The binder covers a patch of β-sheet and adjoining loops on a Bacillota protein annotated as preprotein translocase subunit TatB; the sequence here may be just one domain. The binder is a nanobody, and residues are numbered sequentially along each chain, not by an antibody scheme.

Target: MSENKYFIDARGRNCPEPVLLTRKALNSFSGEKIEVAVDSPTARENVIRMVKNKGYKISVEEKEGEYYLTITR

Starting binder: EVQLQASGGGLVQAGGSLRLSCAASGSSISDYFMAWYRQSPGKERELVAKSLGARSEYADSVKGRFTISNDAAKNTVDLQMNSLKPEDTAVYYCNAVPRGIIVLFNDGDGVWGQGTQVTVSS

A model of the two together, with the target as the first chain:
Amino acid sequence: MSENKYFIDARGRNCPEPVLLTRKALNSFSGEKIEVAVDSPTARENVIRMVKNKGYKISVEEKEGEYYLTITR
Amino acid sequence: EVQLQASGGGLVQAGGSLRLSCAASGSSISDYFMAWYRQSPGKERELVAKSLGARSEYADSVKGRFTISNDAAKNTVDLQMNSLKPEDTAVYYCNAVPRGIIVLFNDGDGVWGQGTQVTVSS
Repeated sequence: MSENKYFIDARGRNCPEPVLLTRKALNSFSGEKIEVAVDSPTARENVIRMVKNKGYKISVEEKEGEYYLTITR
Repeated sequence: EVQLQASGGGLVQAGGSLRLSCAASGSSISDYFMAWYRQSPGKERELVAKSLGARSEYADSVKGRFTISNDAAKNTVDLQMNSLKPEDTAVYYCNAVPRGIIVLFNDGDGVWGQGTQVTVSS
């Protein structure tokens, strides 16, 4: 079975947009793999905090000032 | 509308290297998430590499051997394939999915180029 993934490109977005976009995706795409790209440490931390508060698992990969956040149940 | 033309395939011995190139026209590759897929006879098409920005995603079977790279000035996306194995034999296709805030990646969406055959002999 192919694995579908929603990619949320929040790079270049000002607070609070990255958190809002991520929250909307979590509410809309239940059961799907979700990855979020942000380009600031502040956005990274805010998304991580919101996601963990909702009980999800999250992993982070940094590449050249971009942060790729993988969210799983 | 973007149009894609893949080239660079051929016959190569195991352990060899090939570089595939996908030339885009009609639109800039900067407006798309560019990817390479491959399909062997009797099998489903599978993702090989996808460019997401600073990070690229690779199939486990090619990780460490293949590198995807974009060249916006030439409007091309290349796939450098090293340490080729007979299992890499397939038709390789380039793919473009329009950028957006929320994108669903699956194996059937976007614009597809014509394939280029790669054959790796034992």

At the start, the binder's CDR3 loop pairs its backbone with target K5, F7 and D9, much like an added strand. CDR2 lies against target E35 and the stretch from E61 to Y68, while F33 of CDR1 rests on target F7. Every structure, gain and loss described here is computed, not measured.

## Variant 1: L52F, R99Y, L104Y

Together, L52F, R99Y and L104Y appear to impair predicted binding severely. Beforehand, binder L52 makes a backbone hydrogen bond to target R11, binder R99 sits near that same positive residue, and binder L104 rests against target N4 and Y6. With three new aromatic rings, the binder cannot be placed reliably. Crowding is plausible, but no single swap can be blamed, and the starting design stays.

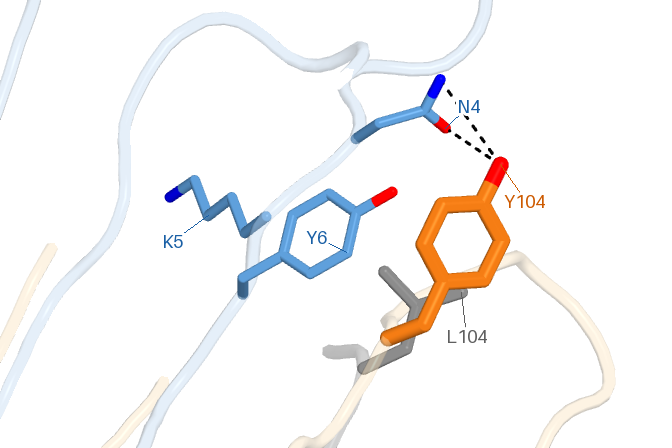
L104Y, with the old side chain in gray, the new one in orange, and target N4, K5 and Y6 in blue. The close-ups each come from a single predicted structure, whose polar contacts are dashed; the text follows the consensus of the predictions, so the two can differ.

## Variant 2: V103T

With V103T, the binder is expected to bind more tightly. This CDR3 position pairs its backbone with target F7 both before and after, so the contacts do not explain the gain. Threonine keeps valine's strand-friendly β-branching and adds a hydroxyl, which may suit a partly exposed site. This becomes the best design so far.

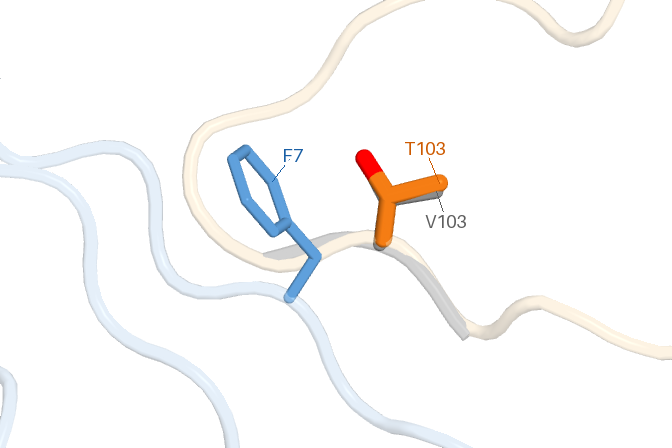
V103T beside target F7.

## Variant 3: D107A

Under D107A, the interface is predicted to become weaker. Binder D107, in CDR3, hydrogen bonds to target S2, whereas alanine has no polar side chain and finds no lasting partner. The lost bond may account for the drop, and aspartate stays.

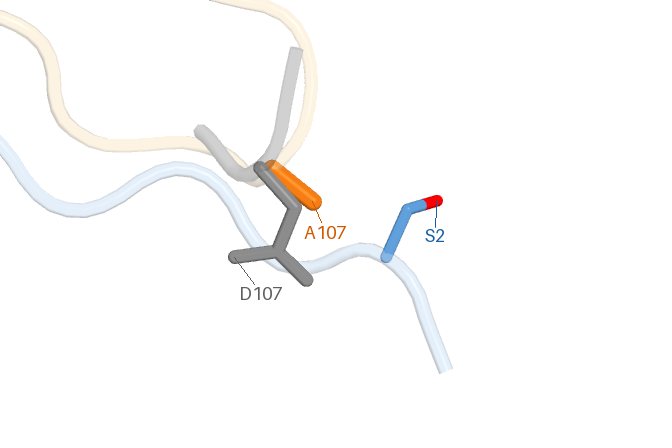
D107A beside target S2.

## Variant 4: G53K

Under the G53K variant, the modelled interaction is strongly disfavoured. Binder G53, in CDR2, only grazes target R11, E66 and Y68, and with lysine no dependable binding position emerges. A nearby glutamate might seem to welcome a positive charge, but the loop may need glycine's small size or backbone freedom. The swap is dropped.

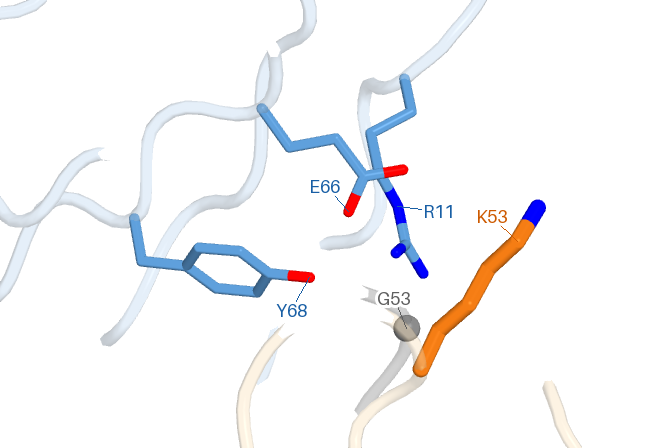
G53K with target R11, E66 and Y68.

## Variant 5: I101Y, I102Y

The pair I101Y and I102Y appears to impair computed binding greatly. In CDR3, I101 pairs its backbone with target D9 and touches target R13 and L21, while binder I102 leans on target F29. The double tyrosine leaves the complex uncertain, perhaps because bulky rings disturb the paired strand. Neither swap is kept.

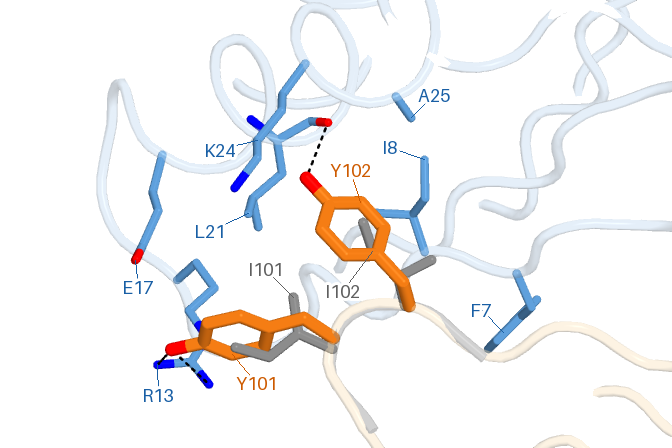
I101Y and I102Y with target residues including F7, I8, R13 and L21.

## Variant 6: L52Q, R55I

With L52Q and R55I, the binder is expected to bind far less tightly. In CDR2, L52 lies against target F7, while R55 forms salt bridges with target E35 and E61 and contacts target K63 and Y68. The variant has no trustworthy placement. Making a hydrophobic contact polar could hurt, as could removing the charge that faces the glutamates. Both swaps are discarded.

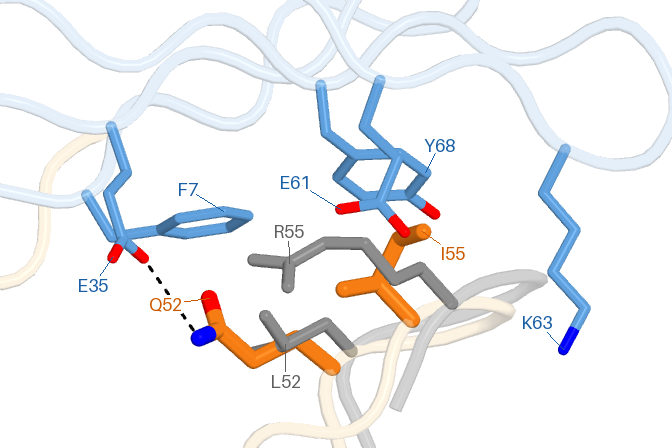
R55I and L52Q with target F7, E35, E61, K63 and Y68.

## Variant 7: A54S, F105I

Under A54S and F105I, the modelled interface becomes stronger. In CDR2, serine keeps alanine's backbone hydrogen bonds to target E66 and Y68. Its hydroxyl adds bonds to both residues and to the backbone of target K63, a natural fit for this polar corner. In CDR3, isoleucine preserves the backbone pairing with target K5 and the contact with target F7, and now also nestles against K5.

The new hydrogen bonds are an attractive explanation, but the swaps arrive together and cannot be credited separately. Both join V103T in the best design so far.

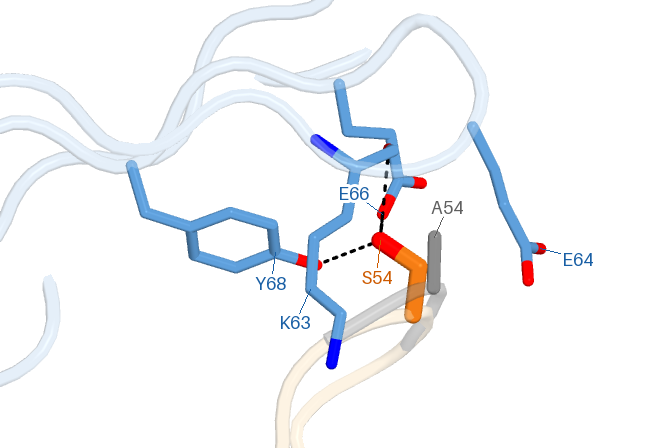
A54S with target K63, E64, E66 and Y68.

## Variant 8: L52S, G53E, T103V

Under the L52S, G53E and T103V variant, interaction is predicted to be heavily disfavoured. No reliable complex emerges, so we reason from the old contacts. Serine shortens the side chain that meets target F7, glutamate brings bulk and negative charge near target E66, and valine undoes the earlier gain at binder position 103. Any of these may contribute, and none is retained.

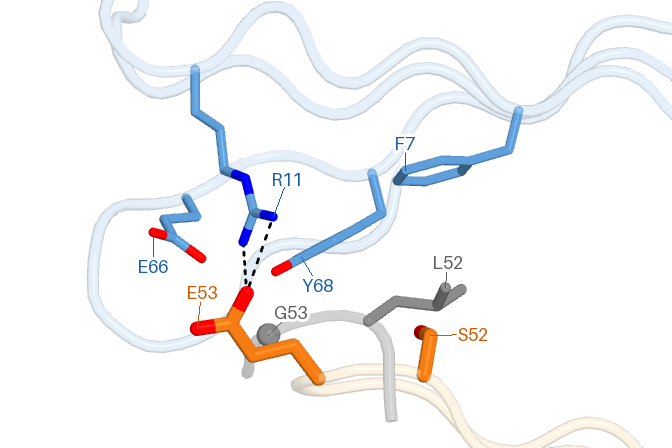
G53E and L52S with target F7, R11, E66 and Y68.

## Variant 9: L52M, T103Y

Combining L52M and T103Y appears to impair predicted binding sharply. Binder L52 and T103 both meet target F7, through packing and backbone pairing respectively, and their replacements cannot be positioned with confidence. Methionine is hydrophobic but shaped differently from leucine, and tyrosine trades β-branching for a large ring. Either might spoil the fit, and both are dropped.

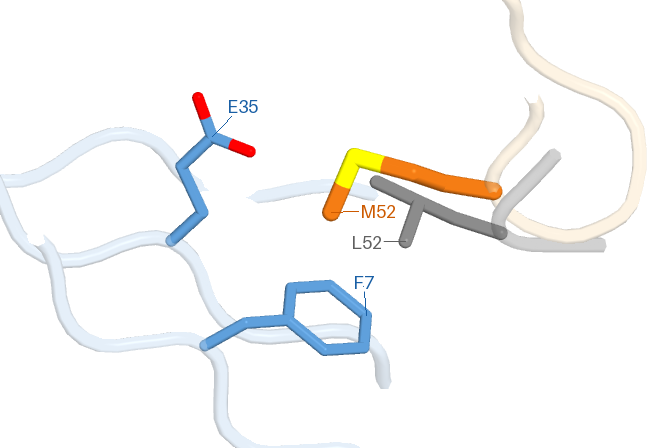
L52M with target F7 and E35.

## Variant 10: I102P

With I102P, the binder is expected to bind much less tightly. Binder I102 sits against hydrophobic target I8 and F29, and with proline the binding position becomes uncertain. Proline restricts the backbone, which CDR3 may accommodate poorly in this particular sequence. The best design so far is unchanged.

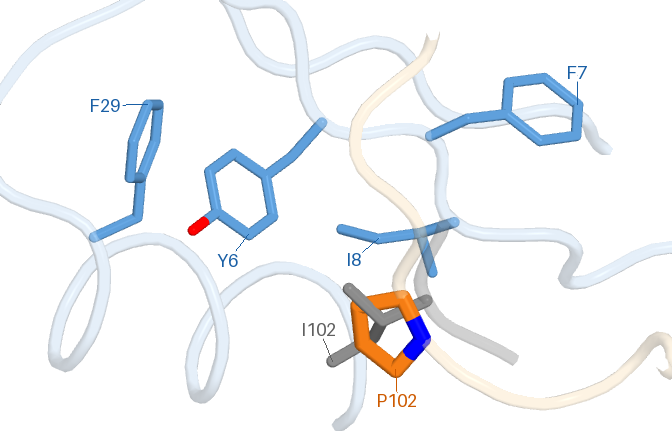
I102P with target Y6, F7, I8 and F29.

## Variant 11: F33L, I102P, D107S

Under F33L, I102P and D107S, the interface is predicted to become stronger. Binder L33 still touches target F7, and binder P102 takes over the contacts with target I8 and F29. Binder position 107 has no persistent partner by this stage, as either aspartate or serine. Elsewhere, the backbone hydrogen bond of binder L52 moves from target R11 to Y68, and binder N106 gains one to target N4. Binder E57 loses both a salt bridge with target K5 and a like-charge approach to target E35.

Since proline alone fares badly, F33L, D107S or both seem to change the setting in which it acts. The effects of swaps need not add up. All three are carried forward.

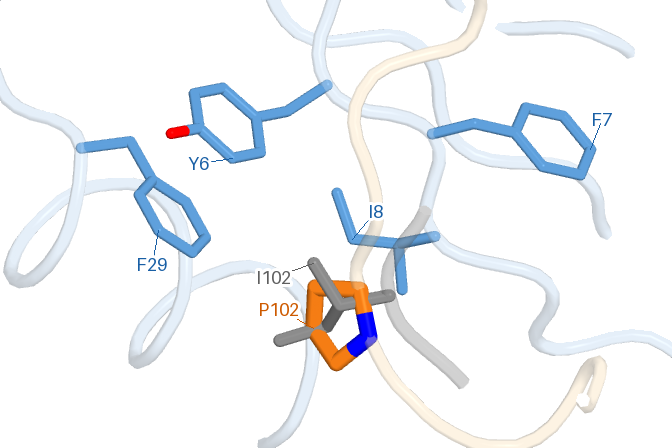
I102P, one of this variant's swaps, with target Y6, F7, I8 and F29.

## Variant 12: R55K

Under the R55K variant, the computed interaction is strongly disfavoured. Lysine keeps arginine's salt bridge with target E35, its contacts with target Y68 and its nearness to the positive target K5. It even adds a salt bridge to target E61, while binder E57 returns to its position near target K5 and E35. These contacts do not readily explain so large a loss, but charge alone seems insufficient here. Arginine stays.

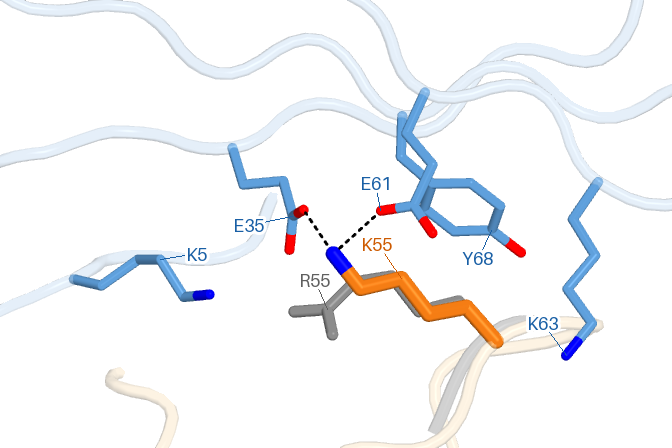
R55K with target K5, E35, E61, K63 and Y68.

## Variant 13: R99H

R99H appears to impair modelled binding severely. Although close to the positive target R11, binder R99 in CDR3 lies against target D9 and forms a salt bridge with it. Histidine yields no convincing complex. Being shorter and mostly neutral, it probably cannot replace that bridge, and it is not kept.

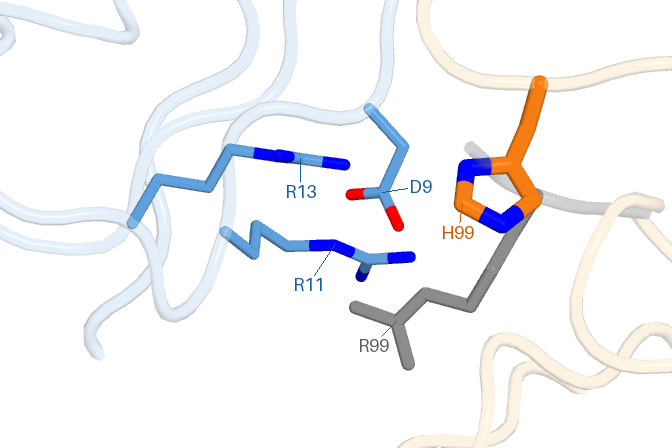
R99H with target D9, R11 and R13.

## Variant 14: L52F, I101F

With L52F and I101F, the binder is expected to bind far less tightly. Binder L52 contacts target F7 and makes a backbone hydrogen bond to target Y68, whereas binder I101 now only brushes target F7. The variant's placement is unresolved. A rigid ring at binder position 52 may crowd the sheet, though the other swap could also matter. Both are discarded.

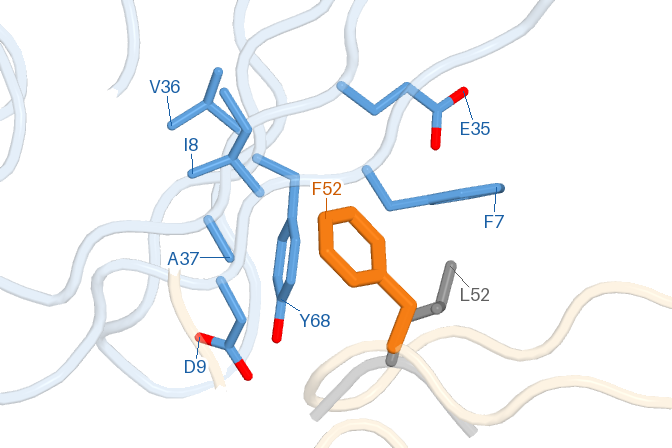
L52F with target residues including F7, E35, A37 and Y68.

## Variant 15: L52F, I101L

Under L52F and I101L, the predicted interface becomes much weaker. The same contacts are at stake, and even with a milder change at binder position 101, no reliable arrangement emerges. Suspicion grows around L52F, although it is never tested alone. Neither swap is retained.

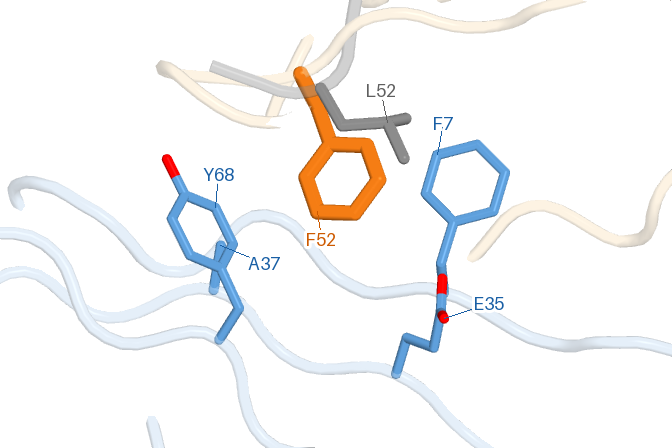
L52F with target F7, E35, A37 and Y68.

## Variant 16: S54G, Y58S

Under the S54G and Y58S variant, interaction is predicted to be heavily disfavoured. In CDR2, glycine removes the hydroxyl that bonds to target K63, E66 and Y68, and serine replaces a tyrosine that only skims target M1. The binder's position becomes uncertain. Lost hydrogen bonds or a looser loop could be responsible, and both swaps are dropped.

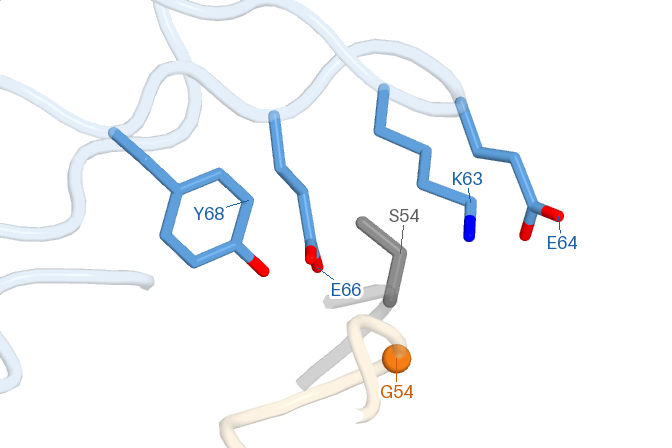
S54G, laid onto the earlier design's pose, with target K63, E64, E66 and Y68.

## Variant 17: S54G, A59M

S54G with A59M appears to impair computed binding greatly. Binder G54 makes backbone hydrogen bonds to target K63 and Y68 but lacks serine's side-chain bonds and packing. Binder L52 and R55 also lose their backbone bonds to target Y68, and new salt bridges to target E61 and K5 apparently do not compensate. In CDR2, A59 lightly touches target M1, while methionine holds no lasting contact. As the swap shared with the previous variant, S54G is the likelier cause, though it is not isolated. Neither swap is kept.

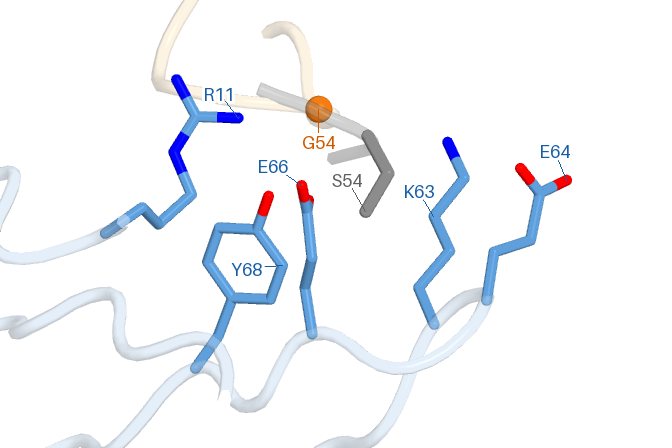
S54G with target R11, K63, E64, E66 and Y68.

## What this target wants

The best design overall is variant 11, carrying F33L, A54S, I102P, V103T, F105I and D107S. It is predicted to bind far better than the starting design, and its interface is modelled with confidence.

Final binder: EVQLQASGGGLVQAGGSLRLSCAASGSSISDYLMAWYRQSPGKERELVAKSLGSRSEYADSVKGRFTISNDAAKNTVDLQMNSLKPEDTAVYYCNAVPRGIPTLINSGDGVWGQGTQVTVSS

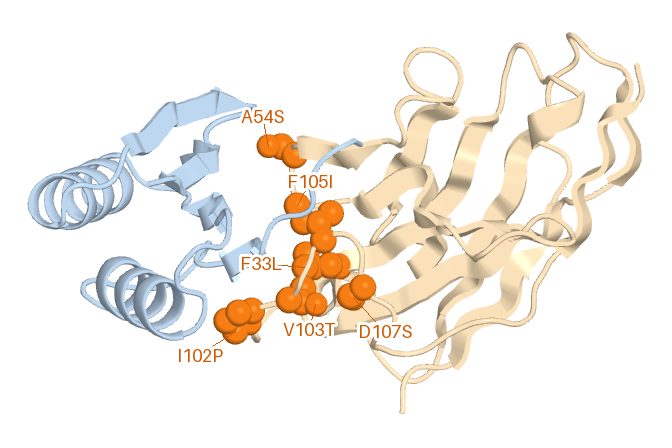
The final complex, with the target in pale blue, the binder in pale orange, and side chains that differ from the start as orange spheres.

The predictions favour a CDR3 that pairs with the target's backbone at F7 and K5, through β-branched T103 and I105. Around it, they favour aliphatic packing: binder L33, L52 and I105 on target F7, binder L104 on target N4 and Y6, and binder P102 on target I8 and F29. That proline is favoured only alongside its companion swaps.

At the polar sites, the predictions favour a small hydroxyl at binder position 54 for target K63, E66 and Y68, with glycine beside it at 53. They also favour arginines at binder positions 55 and 99, facing target E35 and D9 respectively.

They argue against lysine at binder position 53 or 55 and histidine at 99. They also discourage replacing binder L52, placing glycine at 54 or adding aromatic rings at 101 to 104, although those warnings rest on combined swaps.